Designing a minibinder against Salmonella typhi TusC

The target is TusC from Salmonella typhi, part of a bacterial relay that delivers sulfur to tRNA.

Target sequence: MKRIAFVFSTAPHGSASGREGLDALLATSALTEALGVFFISDGVFQLLPGQKPDAVLARDYIATFKLFDLYDIDQCWICAASLRERGLENVNFVVNATPLEPVALRRELGNYDVILRF

The binder is a small protein of 84 residues.

Starting binder sequence: MEEKYQKILDQAKNEEEKKDLQAMLIPIGYVYEKFEREEGAGKPPNLEYDKDKGWIRLELSDGSVYEVARDPSNPRVVDFRRIR

Modelled complex:
């Protein structure tokens, strides 16, 4: 079975790709545990509390990420350099993602056979 | 849609390529299943695979097009996006 990395690289406000990626991730996690989740570049904004869609959309987004624990998604990483470049080093995220420097993050990605980028 | 997926998978030269195509089809399959659930079973979608360019495109009956495309600089990376 392929190990699959889900990499979120775009901001939630400019594209629907993040929502579609999250939906695909949750559907895939019901069938396999061989997956990992990565937030890089503008994708780090996906995890910020208080994203400014209307209240209904904000609740749906937050609820989706909270399902990570229920679906045993515990391989979750975030690019520390991307956080620094955006001034987000001390922000509380909606999920527990482990920060990695770019070299360590690339090494972790090397453990995966396919990288789906959203 | 199972038959359309199989036609793409049958073009794989080996098991490694077949597994890569299966992974590429994951977001395609999810988008189609969501569309079918929300819009109802209707006109068949168009599923196109360009082996030389490394992309799979799903065209839905509402005219929307979604693409998974292999990154030419890193073949393990597949970009998913709506292109129409």
């Amino acid at each position: 079975m392929k190990r699959i990395a889900f990499v979120f690289s775009t901001a939630p406000h400019g594209s629907a790709s993040g929502r579609e990626g999250l939906d695909a991730l949750l559907a895939t996690s019901a069938l396999t545990e061989a997956l990992g989740v990565f937030f890089i570049s503008d994708g780090v904004f996906q995890l910020l509390p208080g994203q400014k869609p209307d209240a209904v959309l904000a609740r749906d987004y937050i609820a989706t990420f909270k399902l990570f624990d229920l679906y045993d998604i515990d391989q979750c990483w975030i690019c520390a350099a991307s956080l620094r470049e955006r001034g987000l080093e001390n922000v509380n995220f909606v999920v527990n993602a482990t920060p990695l420097e770019p070299v360590a993050l690339r090494r972790e990605l090397g453990n995966y056979d396919v990288i789906l980028r959203f | 849609m199972e038959e359309k997926y199989q036609k793409i998978l049958d073009q794989a030269k080996n098991e490694e390529e077949k597994k890569d195509l299966q992974a590429m089809l994951i977001p395609i399959g999810y988008v189609y299943e969501k569309f079918e659930r929300e819009e109802g079973a209707g006109k068949p979608p168009n599923l196109e695979y360009d082996k030389d360019k490394g992309w799979i495109r799903l065209e839905l009956s509402d005219g929307s097009v979604y693409e998974v495309a292999r990154d030419p600089s890193n073949p393990r990376v597949v970009d998913f996006r709506r292109i129409r």

The site on TusC combines a helical surface, including S17, E20, D23 and A24, with strands carrying I4, F6 and the run from V114 to F118. Target K2, Y112 and D113 lie in loops. All structures and binding outcomes here are computed predictions, and none has been measured. Each mutant is built on and compared with the current lead, which at first is the starting binder.

1. What happens when two lysines in binder helix 2 are replaced, in K19E+K34Y? Result: the mutant is predicted to bind far worse and is set aside. Beforehand, binder K19 rests against target K2 and binder K34 only grazes target D23. Afterwards the binder cannot be placed on TusC with confidence, so there are no reliable new contacts to explain the loss.

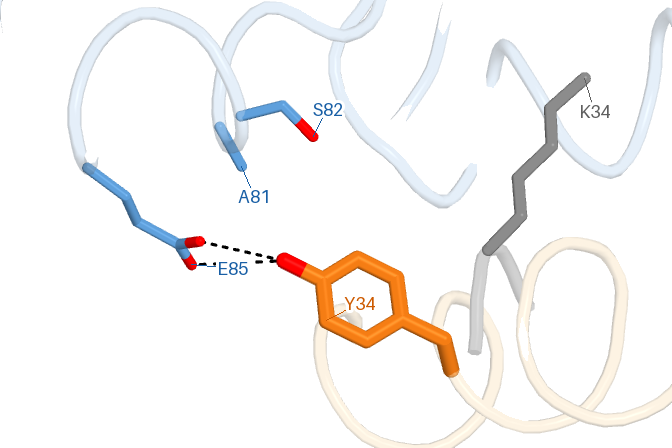
K34Y near target A81, S82 and E85, with the earlier binder overlaid on the new pose, the old side chain in gray, the new one in orange and target residues in blue. Each close-up shows one of several predicted models, with close polar atoms joined by dashes; the text goes by what most predictions agree on, which may be fewer bonds.

2. What if the second change falls in binder strand 4 instead, giving K19E+V78A? Result: the modelled interaction gets stronger, and this mutant becomes the current lead. Binder E19 still lies against target K2, plausibly replacing repulsion with attraction. Binder A78 gives up valine's contact with target L116 but keeps the backbone hydrogen bonds to target I115 and R117. Neither substitution can be credited alone, although the tolerance of K19E here suggests that K34Y is the trouble in mutant 1.

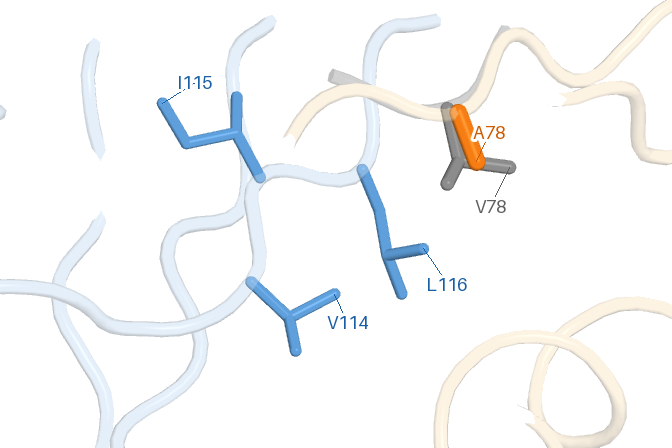
V78A beside target V114, I115 and L116.

3. How does Y5F+A78V+D79E, with one substitution in helix 1 and two in strand 4, compare? Result: the modelled interface deteriorates, and the current lead stays. Binder position 5 has no lasting target contact either way, and V78 regains target L116. Binder E79 keeps the salt bridge to target R117 but no longer packs against it, while binder D71 and V77 also lose their contacts with that arginine. The longer acid may disturb the arrangement there.

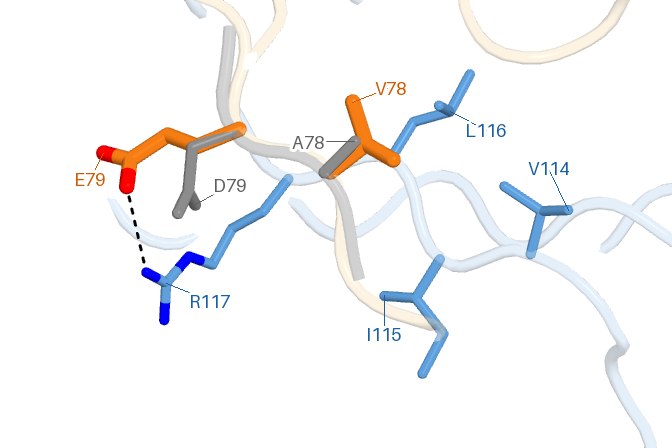
A78V and D79E with target V114, I115, L116 and R117.

4. What does R76K+A78V do in strand 4 and the loop before it? Result: predicted binding is about the same, so neither substitution is kept. Like arginine, binder K76 hydrogen-bonds to the backbone of target Y112, and it also touches target D113. Binder V78 again reaches target L116, and binder K34 gains salt bridges to target E20 and D23. Added contacts do not guarantee a better prediction.

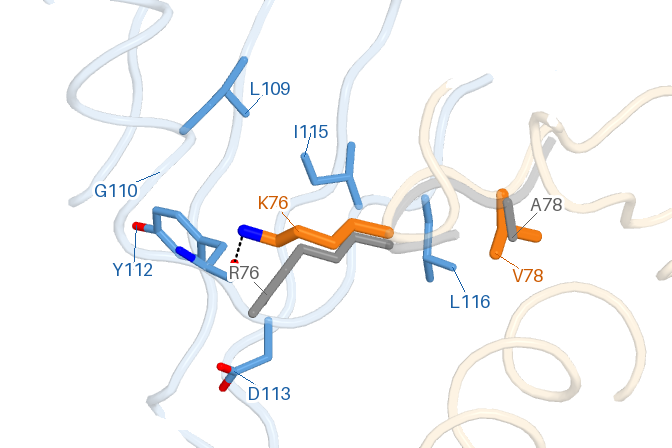
R76K and A78V with target residues including Y112, D113, I115 and L116.

5. Where does E19K+Y30W+A78V leave the design? Result: it is predicted to bind far worse and is dropped. In helix 2, binder W30 spreads over target E20, D23, A24 and A27, a wider patch than tyrosine covers, while binder P27 loses target F118. Binder V78 touches target L116 again, and binder K19 puts a positive charge back beside target K2. Repulsion there is a plausible contributor, but the combination does not isolate it.

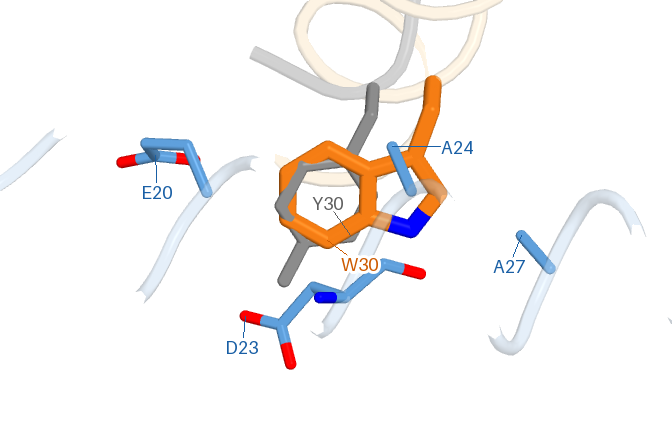
Y30W with target E20, D23, A24 and A27.

6. What follows from E16D+Y30S+D71N, which shortens two helix 2 side chains and neutralizes a loop acid? Result: the modelled interface improves, making this the current lead. Binder D16 keeps the salt bridge to target K2 and adds a backbone hydrogen bond to it. Binder S30 touches target A24 but releases target D23, and binder K34 now pairs with target E20 and D23, perhaps because it has more room. Binder N71 loses the salt bridge to target R117. The gain belongs to the set as a whole.

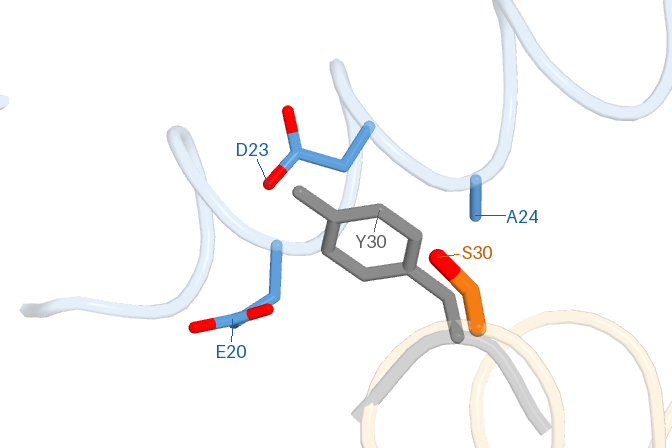
Y30S beside target E20, D23 and A24.

7. How does helix 2 respond to D16E+G29K+V31I? Result: the modelled interaction hardly changes, and the current lead is retained. Binder E16 holds the salt bridge to target K2 without the backbone hydrogen bond, which suggests that either acid can serve. Binder I31 sits against target E20 much as valine does, and position 29 makes no steady contact with TusC as either glycine or lysine.

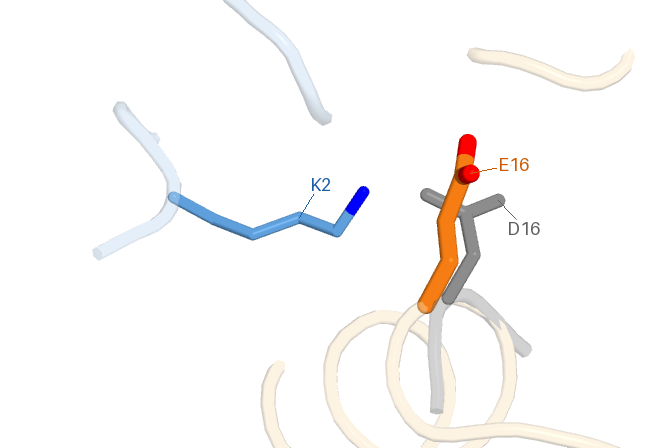
D16E next to target K2.

8. What happens when F80Q exchanges an aromatic ring for an amide in strand 4? Result: the substitution is predicted to impair binding and is not kept. Binder F80 lies against target S17, E20 and F118. Glutamine still touches F118 and forms a hydrogen bond to E20, but the packing against S17 and E20 is gone. The new polar contact apparently does not make up for the broad face of the ring.

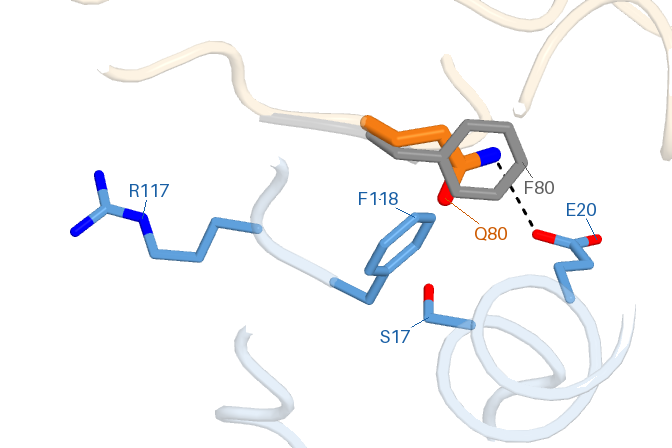
F80Q among target S17, E20, R117 and F118.

9. And what about F80Y at the same position? Result: this mutant is predicted to bind slightly better and becomes the current lead. Binder Y80 preserves the packing against target S17, E20 and F118, along with the backbone hydrogen bond to target R117. It also hydrogen-bonds to target E20, which loses its salt bridge with binder K34. That exchange may be why the gain is small.

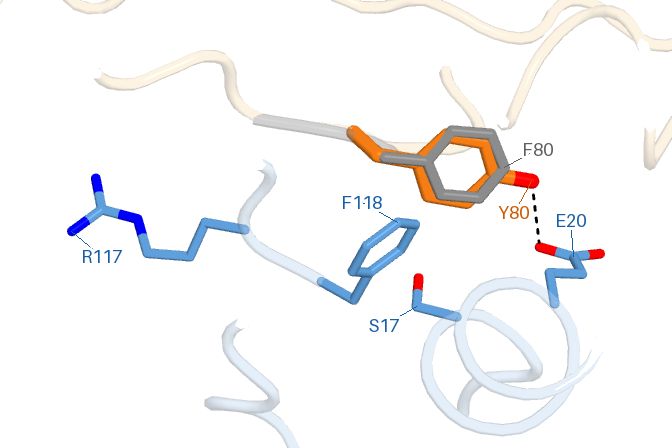
F80Y among target S17, E20, R117 and F118.

10. What comes of adding bulk to both helix 2 and strand 4 with S30W+A78V? Result: predicted binding holds about level, and the current lead stays. Binder W30 covers target D23, A24 and A27, where serine touches only A24. Binder V78, I26 and P27 all gain contact with target L116, while binder D16 loses its backbone hydrogen bond to target K2. Since W30 and V78 are tolerated here, E19K looks the likelier liability in mutant 5, though the backgrounds differ.

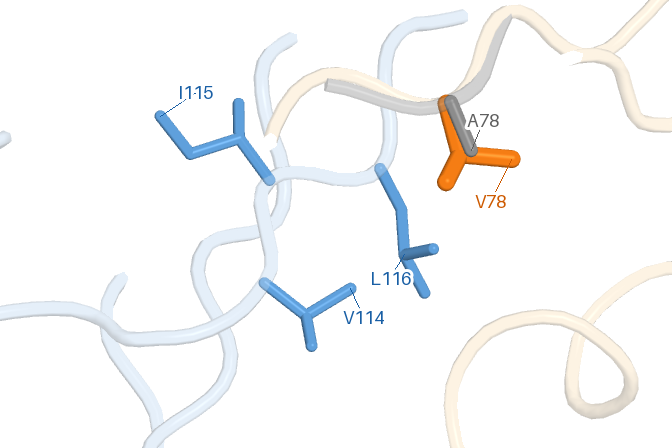
A78V beside target V114, I115 and L116.

11. How does the binder fare with D16E+Y80S? Result: the modelled interaction gets weaker, so the pair is discarded. Binder S80 retains the backbone bond to target R117 and touches target F118, but no longer reaches target S17 or E20. Binder E16 keeps only its salt bridge to target K2, as in mutant 7, where the prediction barely moves. The missing ring is therefore the more probable cause.

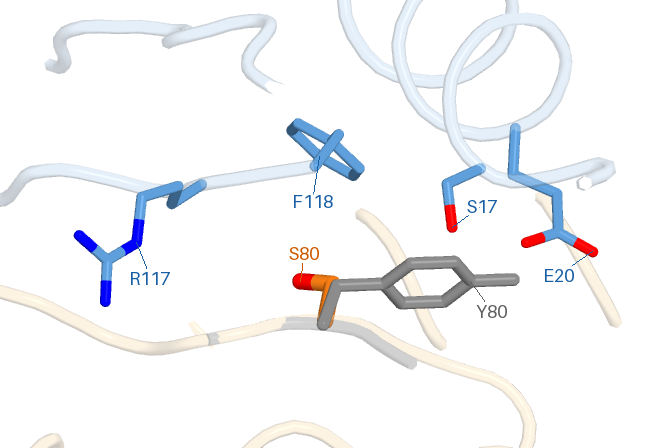
Y80S with target S17, E20, R117 and F118.

12. What is the effect of R76L, which takes a positive charge out of the binder loop? Result: there is no appreciable change in predicted binding, and the current lead keeps arginine. Leucine cannot make arginine's side-chain hydrogen bonds to the backbone of target L109 and Y112, but the main-chain bond to target I115 persists. Those side-chain bonds seem dispensable, perhaps because water can replace them.

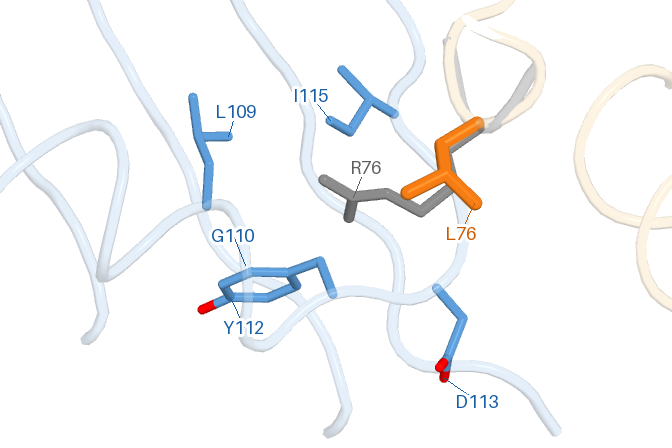
R76L with target L109, G110, Y112, D113 and I115.

13. What if that leucine comes as part of P44M+R76L+Y80F? Result: the combination is predicted to impair binding and goes no further. Binder L76 loses the same bonds as before, and binder F80 keeps the ring packing but lacks the hydrogen bond to target E20. Binder loop position 44 makes no steady target contact, although removing a proline could loosen the loop. Small costs may be adding up, but the contacts do not settle the cause.

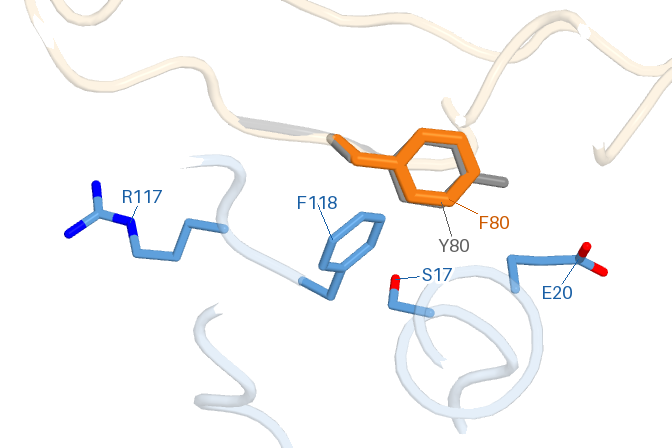
Y80F with target S17, E20, R117 and F118.

14. How does P27N+A78I+D79E, spanning helix 2 and strand 4, turn out? Result: the modelled interface deteriorates sharply, and the current lead stands. Before the change, binder P27 rests on target F118, binder A78 pairs with the backbone of target I115 and R117, and binder D79 forms a salt bridge to that arginine. The mutant has no dependable placement on TusC. Disturbed packing or strand pairing is conceivable, but no single substitution can be blamed.

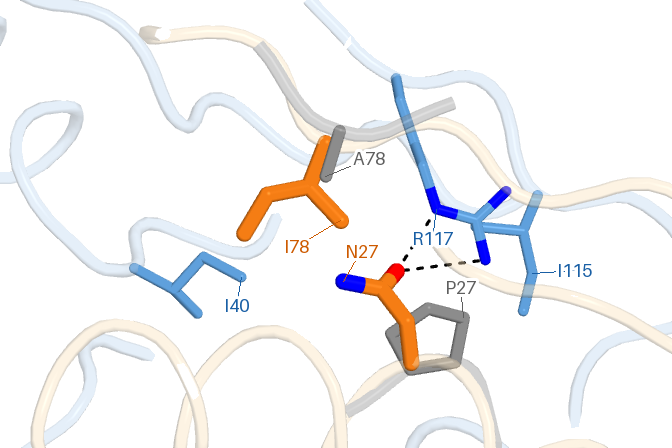
P27N and A78I with target I40, I115 and R117, the earlier binder overlaid on the new pose.

15. What does a positive charge in strand 4 do, in Y80K? Result: the modelled interaction gets much weaker, and tyrosine stays. Binder K80 forms a salt bridge with target E20, but loses the ring's packing and the backbone hydrogen bond to target R117. Binder A23 and P27 also come away from target I4 and F118, respectively. A complementary charge appears to be a poor replacement for a ring that helps seat the strand.

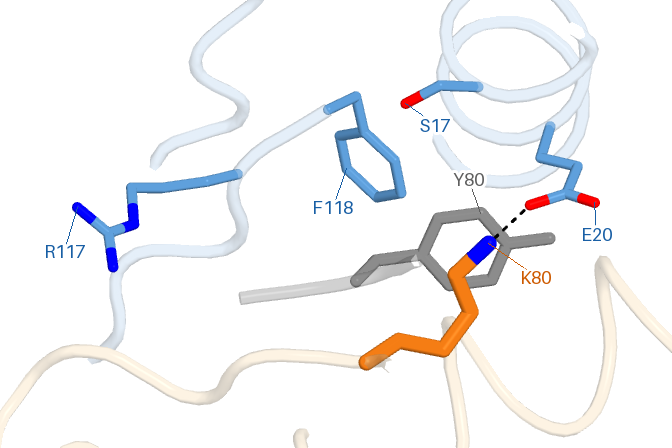
Y80K among target S17, E20, R117 and F118.

16. What do two strand 4 substitutions, Y80F+R82Q, do together? Result: the mutant is predicted to bind about as well as the current lead and does not replace it. Binder F80 keeps the ring contacts, and as its hydrogen bond to target E20 disappears, binder K34 regains a salt bridge there. Binder Q82 just brushes target A16, whereas arginine has no steady contact. This fits the view that the ring matters more than its hydroxyl.

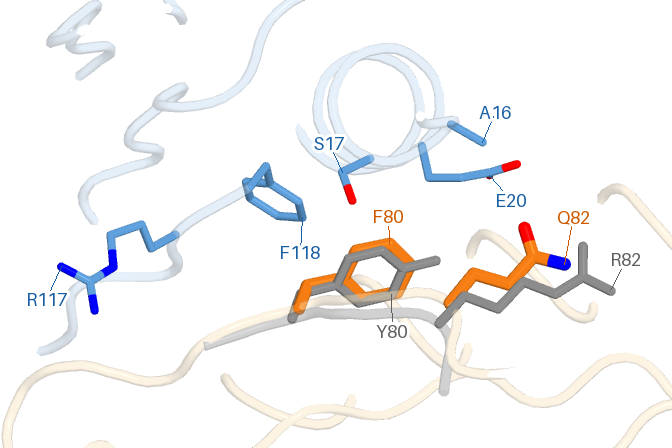
Y80F and R82Q with target A16, S17, E20, R117 and F118.

The best design overall is mutant 9, which carries E16D+K19E+Y30S+D71N+V78A+F80Y relative to the starting binder and is predicted to bind far better.

Final binder sequence: MEEKYQKILDQAKNEDEKEDLQAMLIPIGSVYEKFEREEGAGKPPNLEYDKDKGWIRLELSDGSVYEVARNPSNPRVADYRRIR

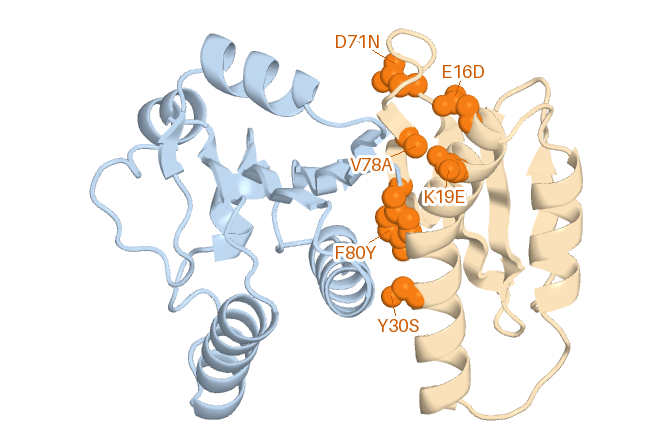
The whole final complex, with TusC in pale blue, the binder in pale orange and the side chains that differ from the start as orange spheres.

What, then, does TusC want from a binder? The predictions favor backbone pairing between binder positions 76, 78 and 80 and target I115 and R117, with an aromatic ring at 80 lying against target S17, E20 and F118. Tyrosine has a slight edge over phenylalanine. Binder position 78 accepts alanine or valine, and the side chain at 76 can vary. Aspartate is the safer partner for target R117 at binder position 79, since glutamate appears only in combinations predicted to bind worse.

Along helix 2, the favored design sets acids at binder positions 16, 19 and 20 around target K2. Binder A23 packs against target I4 and V114, binder P27 meets target F118, and binder K34 pairs with target D23. Serine is enough at binder position 30.

The predictions argue most clearly against losing the ring at binder position 80, especially to lysine. They also caution against lysine at 19, asparagine at 27, tyrosine at 34 and isoleucine at 78 in the binder, though each of those warnings rests on mutants with several substitutions.